# Designing a minibinder against a DUF6922 domain-containing protein

The target is a DUF6922 domain-containing protein from the Parcubacteria group.

Target sequence: MKHMRKIPQKLQPFLWSKNVRELDLKRDKNYIIPQILAFGSLKEIKWLLKVYGKSKTRKVFLENPQPIFTASLLHFVKNFVLDIRRKEIDEKKYLTNIIGTAR

Starting minibinder sequence: SKVEKLKEEAEELIKETKKVVEKLKEVGEKKNVDVSFKYNAAMENLKEIEEMVKELDDEEPIKHMSDGAKGIGEKSEIIIKRLEKYAQ

Computed backbone of the complex, before any changes:
């Protein structure tokens, strides 16, 4: 990771479970990456990819499924953002079970 | 062409999704819950998706943009339902 070791305070709304000042990019990657992929805009996702690189972001996404995606968002993140086309994922591990998932 | 049809469908989906995001803002105001960061993030993301749809010339990336717009709408609807059920 480059000189961006400090997480910008503007990311706090996407990282609501922890104080951003107490987060560490390396130690907390398994929290930060899924949160930004699921809840960030393309702007925050671009920041994420700049900091971690696409390869590490893919690895964390694949190894740490969190049930925080809708089906459409999951497909967008997997296929467009991360370009993971050759690996099947167990979508159930990524999908939120919250009432009112839209179609 | 098929690309043009997919762009038209994506643009229509984006337009409909903006209505859902506006509803999120309205429900937040009604329930006295500040949803401004969620509203702004959703609208900014839809703007970027809309810009990419205009520049794309291949079917598959355009279909991915529609997935992105659908995802934003789905997240917004989840928040709306939580606010209607549990807020205030």
């Amino acid at each position: 990771m480059k000189h961006m070791r400090k997480i910008p305070q503007k990311l706090q709304p996407f990282l609501w479970s922890k104080n951003v000042r107490e987060l560490d990019l390396k130690r907390d990657k398994n929290y930060i990456i899924p949160q930004i992929l699921a809840f960030g805009s393309l702007k925050e996702i671009k920041w994420l990819l700049k900091v971690y690189g696409k390869s590490k972001t893919r690895k964390v996404f694949l190894e740490n499924p969190q049930p925080i995606f809708t089906a459409s968002l999951l497909h967008f993140v997997k296929n467009f953002v991360l370009d993971i086309r050759r690996k099947e994922i167990d979508e159930k591990k990524y999908l939120t079970n919250i009432i009112g998932t839209a179609r | 062409s098929k690309v043009e049809k997919l762009k038209e469908e994506a643009e229509e989906l984006i337009k409909e999704t903006k209505k859902v995001v506006e509803k999120l803002k309205e429900v937040g105001e009604k329930k006295n819950v500040d949803v401004s960061f969620k509203y702004n993030a959703a609208m900014e993301n839809l703007k970027e998706i809309e810009e990419m749809v205009k520049e794309l010339d291949d079917e598959e990336p355009i279909k991915h943009m529609s997935d992105g717009a659908k995802g934003i709408g789905e997240k917004s609807e989840i928040i709306i339902k939580r606010l209607e059920k549990y807020a205030q």

All the structures and binding effects described here are computed predictions, not measurements.

1. The starting design is our first reference, the design a mutation has to beat. Its Glu48, in helix 2, rests against the target's Leu42. Does the Glu48→Gln variant bind less well than the reference? Yes, it is predicted to bind far less well. No reliable bound structure emerges. Glutamine is about the size of glutamate but neutral, so the likely loss is the negative charge, which sits near the target's Lys43 and Lys46.

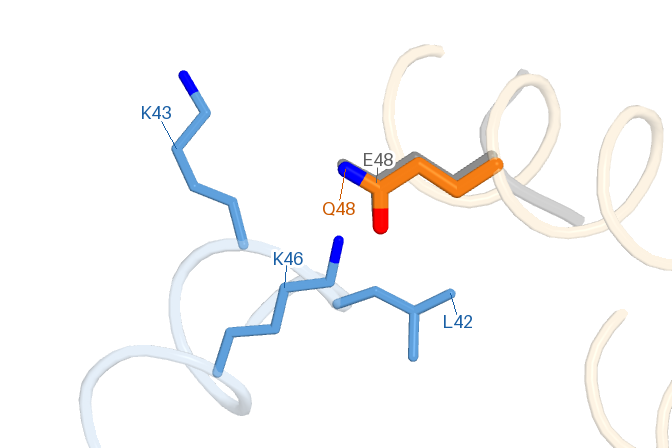
Glu48→Gln, with the old side chain in gray, the new one in orange, and the target's Leu42, Lys43 and Lys46 in blue. Throughout, dashed lines are the polar contacts of just the one model drawn; the description keeps to bonds found in a majority of the models.

2. In binder helix 3, Glu74 hydrogen-bonds to the target's Thr70 and Ser72 and lies against Thr70. True or false: Glu74→Asp would boost affinity? False; predicted affinity goes down. The variant's placement on the target is uncertain. Aspartate keeps the charge but is one carbon shorter, so it may struggle to reach both hydroxyl groups.

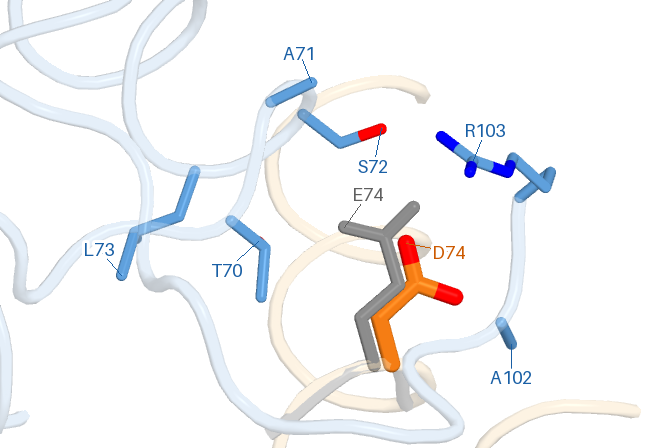
Glu74→Asp beside the target's Thr70, Ser72 and Arg103.

3. The binder's Lys81, in helix 3, only grazes the target's Gly100. Is the Lys81→Ala variant a stronger binder than the reference, or a weaker one? Neither; its predicted binding is about equivalent. Alanine makes no lasting target contact, which suggests the lysine's light touch contributes little. A tie does not replace the reference, so Lys81 stays.

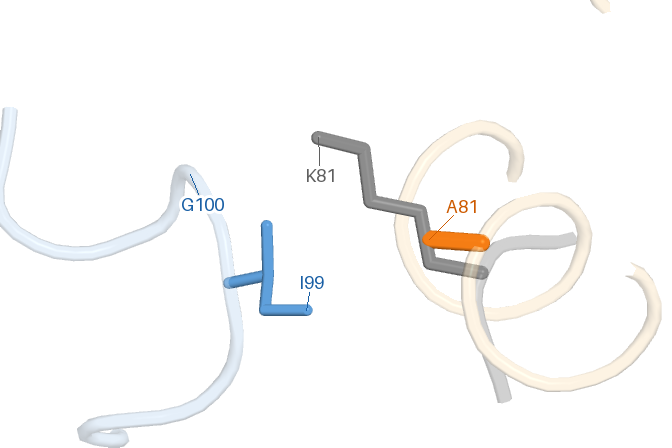
Lys81→Ala with the target's Ile99 and Gly100.

4. This round returns to the binder's Glu74, the hydrogen-bond partner of target Thr70 and Ser72. Does Glu74→Tyr make the binder less effective? Yes, far less effective in the prediction. The complex cannot be modelled with confidence. Tyrosine removes the charge and adds a bulky ring, and together with the aspartate result this suggests the site needs both glutamate's reach and its carboxylate.

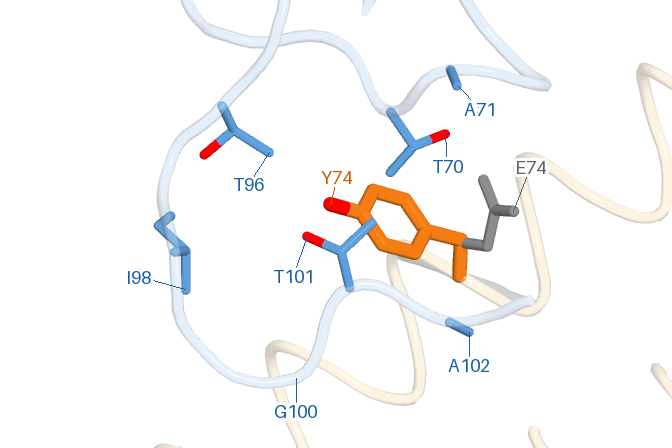
Glu74→Tyr overlaid on the reference pose, with the target's Thr70, Ile98 and Ala102.

5. Phe37, in binder helix 2, sits against the target's Pro13 and Phe14. True or false: Phe37→Leu changes binding very little? False; predicted binding deteriorates. There is no dependable structure to inspect. Leucine is still hydrophobic, but it lacks the flat aromatic face that probably suits the proline and phenylalanine rings.

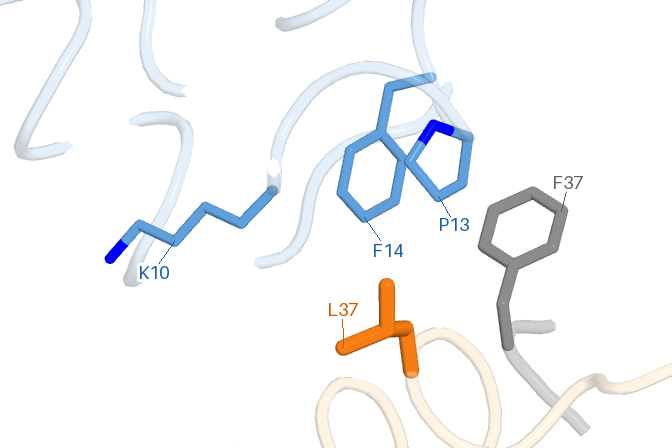
Phe37→Leu next to the target's Pro13 and Phe14.

6. Asp67, in binder helix 3, contacts the target's Phe76. Does the Asp67→Val variant bind less well than the reference? Yes, its computed binding is far weaker. It finds no convincing position on the target. A hydrophobic residue beside phenylalanine sounds attractive, but valine branches close to the backbone and may fit poorly here. The lost charge could also matter.

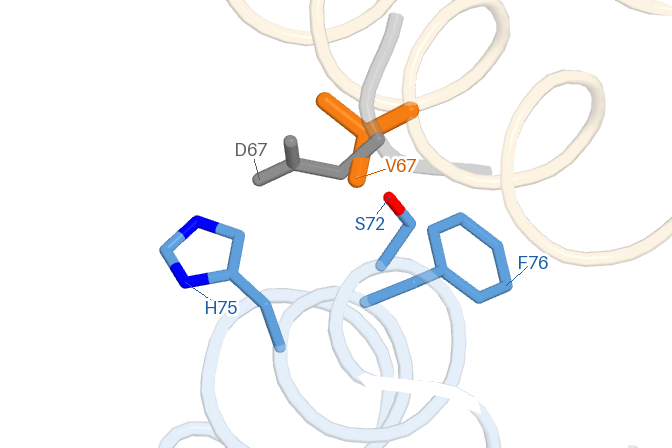
Asp67→Val with the target's Ser72, His75 and Phe76.

7. Glu77, also in binder helix 3, has no consistent contact with the target. True or false: Glu77→Trp would raise affinity? False; predicted affinity stays about level, and the mutation is dropped. Tryptophan finds no steady partner either. Elsewhere, binder Lys75 gains contact with target Phe39, while binder Glu44 loses its salt bridge to target Lys43. These shifts may offset each other, or both may be minor.

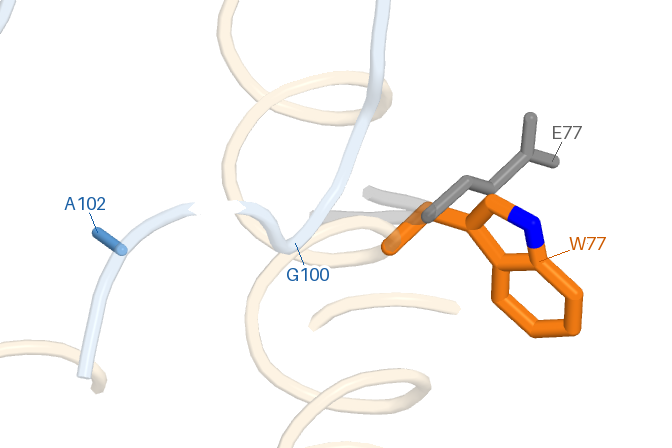
Glu77→Trp with the target's Gly100 and Ala102.

8. Gly68, in binder helix 3, just brushes the target's Phe76. Which better describes the Gly68→Met variant: a stronger binder than the reference, or a weaker one? A much weaker one, by prediction. No trustworthy binding arrangement appears. Glycine's light contact need not mean there is room to fill: the helix probably passes too close to the target to accommodate methionine.

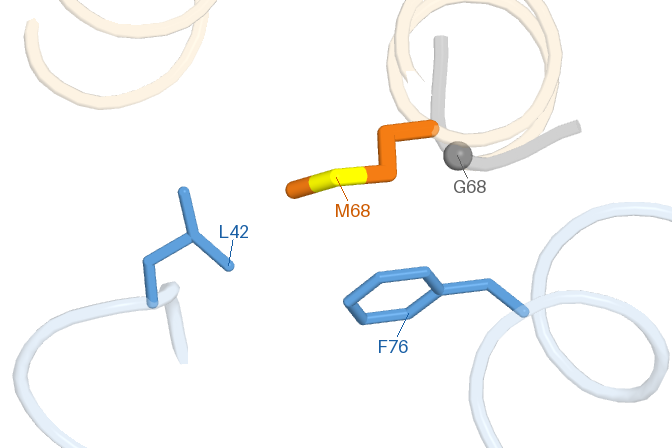
Gly68→Met near the target's Leu42 and Phe76.

9. One helical turn along, the binder's Gly71 lightly touches the target's Thr70, Ser72 and Leu73. Does Gly71→Thr render the binder less effective? Yes, it is expected to bind far less effectively. The bound geometry becomes uncertain. Even threonine's modest side chain may hold helix 3 away from the target, near where binder Glu74 makes its hydrogen bonds.

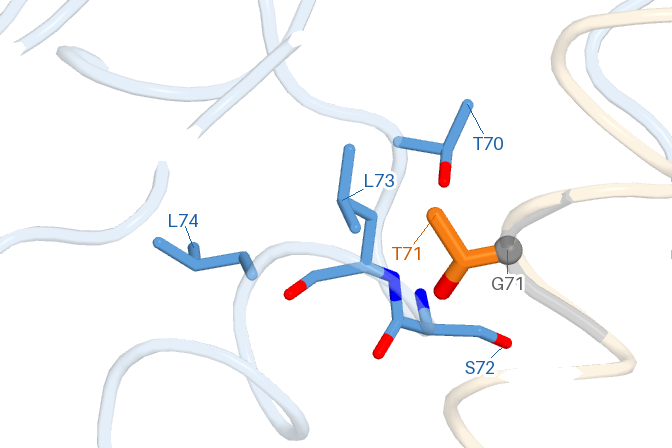
Gly71→Thr overlaid on the reference pose, with the target's Thr70, Ser72 and Leu73.

10. Met65, in binder helix 3, leans on the target's Phe80. True or false: Met65→Leu makes very little difference to binding? False; predicted binding improves, and this variant becomes the reference. Leucine meets the same Phe80, so the contacts alone do not explain the gain. A less flexible hydrophobic side chain may give up less freedom when it settles against the ring.

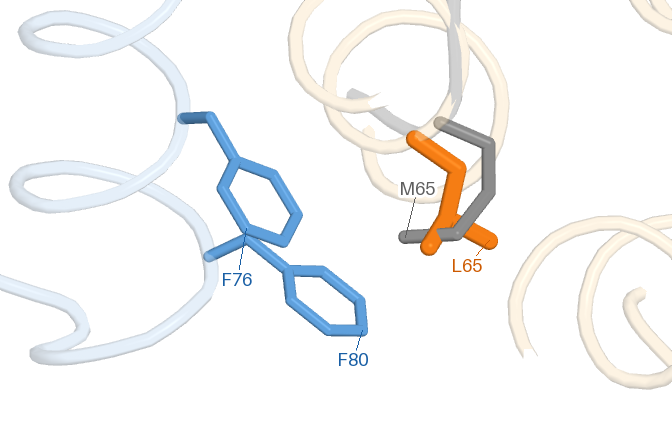
Met65→Leu beside the target's Phe76 and Phe80.

11. In the new reference, binder Gly68 still skims the target's Phe76. Does the Gly68→Ile variant bind less well? Yes, far less well according to the prediction. It cannot be placed reliably on the target. Flexible methionine and branched isoleucine both fare badly here, which points to a lack of space for either shape.

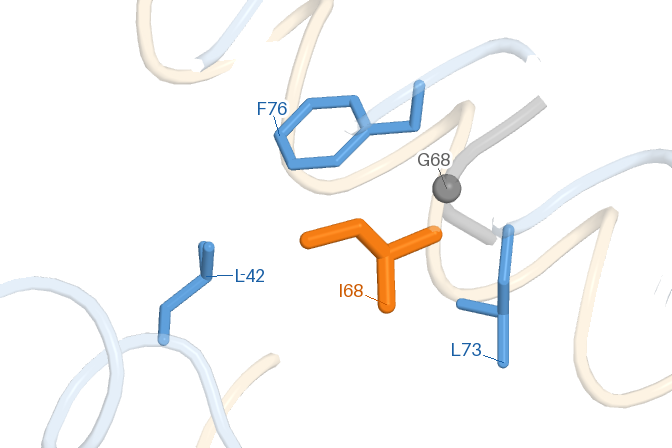
Gly68→Ile with the target's Leu42, Leu73 and Phe76.

12. His64, in binder helix 3, lies against the target's Asn79 and Phe80. True or false: His64→Asp would boost affinity? True, predicted affinity rises sharply, and the mutation joins Leu65 in the reference. Aspartate keeps both contacts and adds a salt bridge to the target's Arg85. Binder Glu60 now meets that arginine too, and binder Pro61 meets target Phe80. The new charge pair probably draws this end of helix 3 into a closer fit.

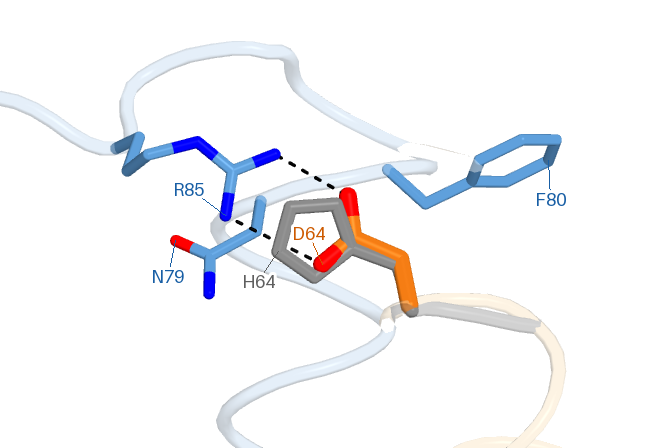
His64→Asp with the target's Asn79, Phe80 and Arg85.

13. Asn45, in binder helix 2, touches the target's Ser41 and hydrogen-bonds to the backbone of its Leu42. Is the Asn45→Asp variant a stronger binder than the reference, or a weaker one? A stronger one in the prediction, so the mutation is carried forward. Aspartate retains both interactions and also nestles against Leu42, although binder Phe37 loses contact with target Pro13. Leu42 begins a target helix, where exposed backbone NH groups tend to welcome a negative charge, and this may explain the gain.

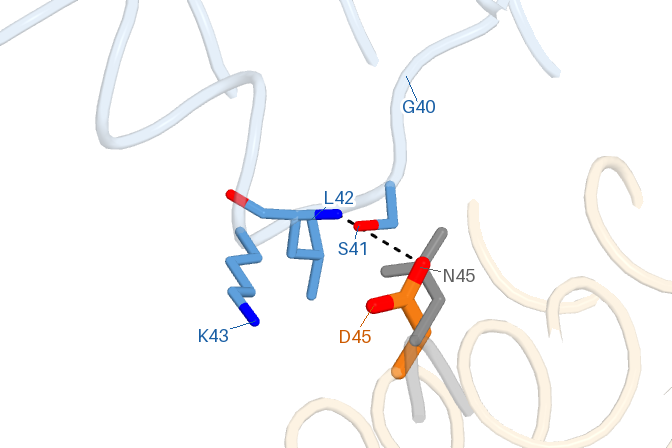
Asn45→Asp beside the target's Ser41, Leu42 and Lys43.

14. Glu60, in binder helix 3, now lies along the target's Arg85 and forms a salt bridge with it. Does Glu60→Ala make the binder less effective? No; it is predicted to be about equally effective, and Glu60 stays. Alanine hardly reaches the arginine. The binder's Asp64 may already satisfy that charge, leaving a second salt bridge with little to add.

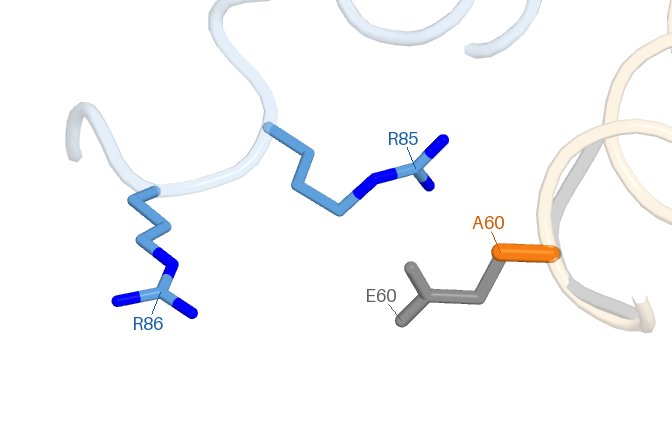
Glu60→Ala with the target's Arg85 and Arg86.

15. Ile78, in binder helix 3, makes a hydrophobic contact with the target's Ile99. True or false: Ile78→Lys changes binding very little? True, as modelled, so the reference is unchanged. Lysine has no persistent target contact. Ile99 lies in a loop near the end of the target chain, which may be too mobile to provide much grip.

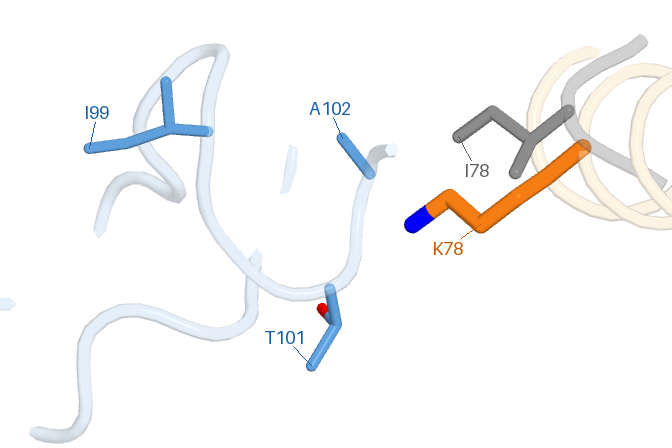
Ile78→Lys near the target's Ile99, Thr101 and Ala102.

16. Pro61, early in binder helix 3, rests on the target's Phe80. Does the Pro61→Gln variant bind less well than the reference? No, it is predicted to bind about as well, and Pro61 remains. Glutamine also contacts Phe80, suggesting that this interaction does not depend on proline's ring.

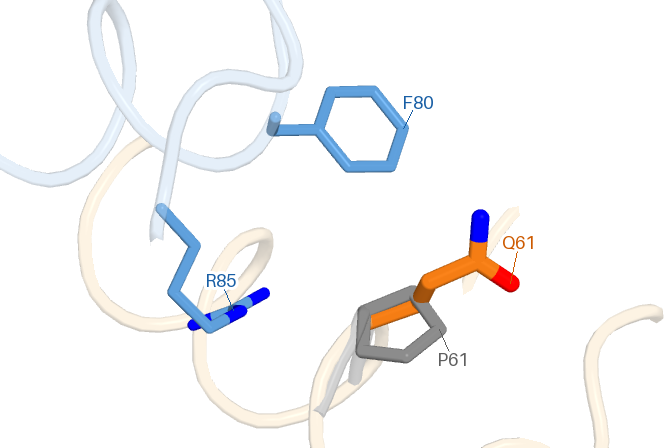
Pro61→Gln with the target's Phe80 and Arg85.

17. Arg82, in binder helix 3, hydrogen-bonds to the backbone of the target's Gly100. True or false: Arg82→Tyr would increase affinity? False; computed affinity stays roughly level, and Arg82 is retained. Tyrosine loses the hydrogen bond and forms no stable contact in its place. Water may readily replace such a bond to the target's terminal loop.

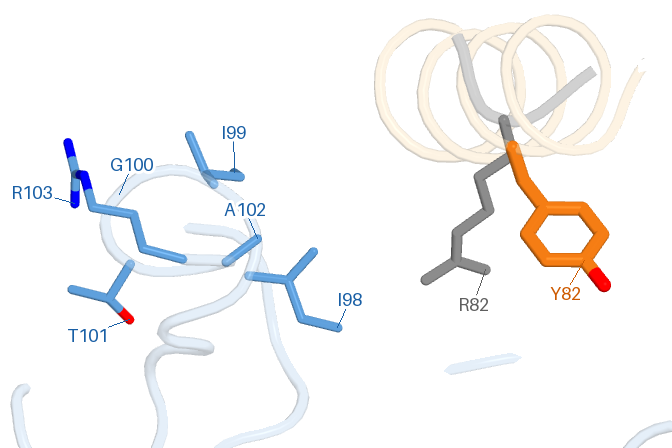
Arg82→Tyr with the target's Ile99, Gly100 and Thr101.

The best design combines Met65→Leu, His64→Asp and Asn45→Asp. It is predicted to bind far better than the starting design, and its interface is modelled with confidence.

Final sequence: SKVEKLKEEAEELIKETKKVVEKLKEVGEKKNVDVSFKYNAAMEDLKEIEEMVKELDDEEPIKDLSDGAKGIGEKSEIIIKRLEKYAQ

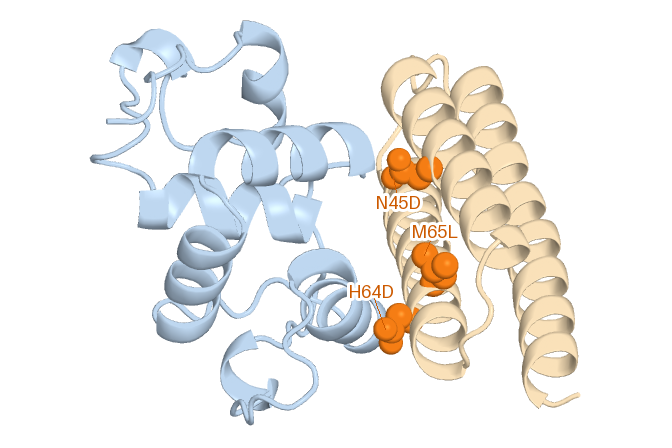
The final complex, with the target in pale blue, the binder in pale orange, and the side chains that differ from the start as orange spheres.

The predictions favor well-placed acidic side chains on both contacting helices. On binder helix 2, Asp45 meets the backbone of target Leu42, and Glu48 rests against the same leucine while forming a salt bridge with target Lys46 in the final model. On helix 3, Asp64 pairs with target Arg85, Glu74 reaches target Thr70 and Ser72, and Asp67 lies against target Ser72 and Phe76. Among the binder's hydrophobic contacts, the predictions prefer leucine to methionine at position 65, facing target Phe80, and phenylalanine to leucine at 37, facing target Phe14.

Binder positions 60, 61, 77, 78, 81 and 82 each tolerate the one substitution tried, so a visible contact is not always an important one. The predictions disfavor neutralizing Glu48, shortening Glu74 or making it aromatic, and putting valine at 67. They also argue against adding bulk at the binder's Gly68 and Gly71, where having no side chain appears to let helix 3 lie close to the target.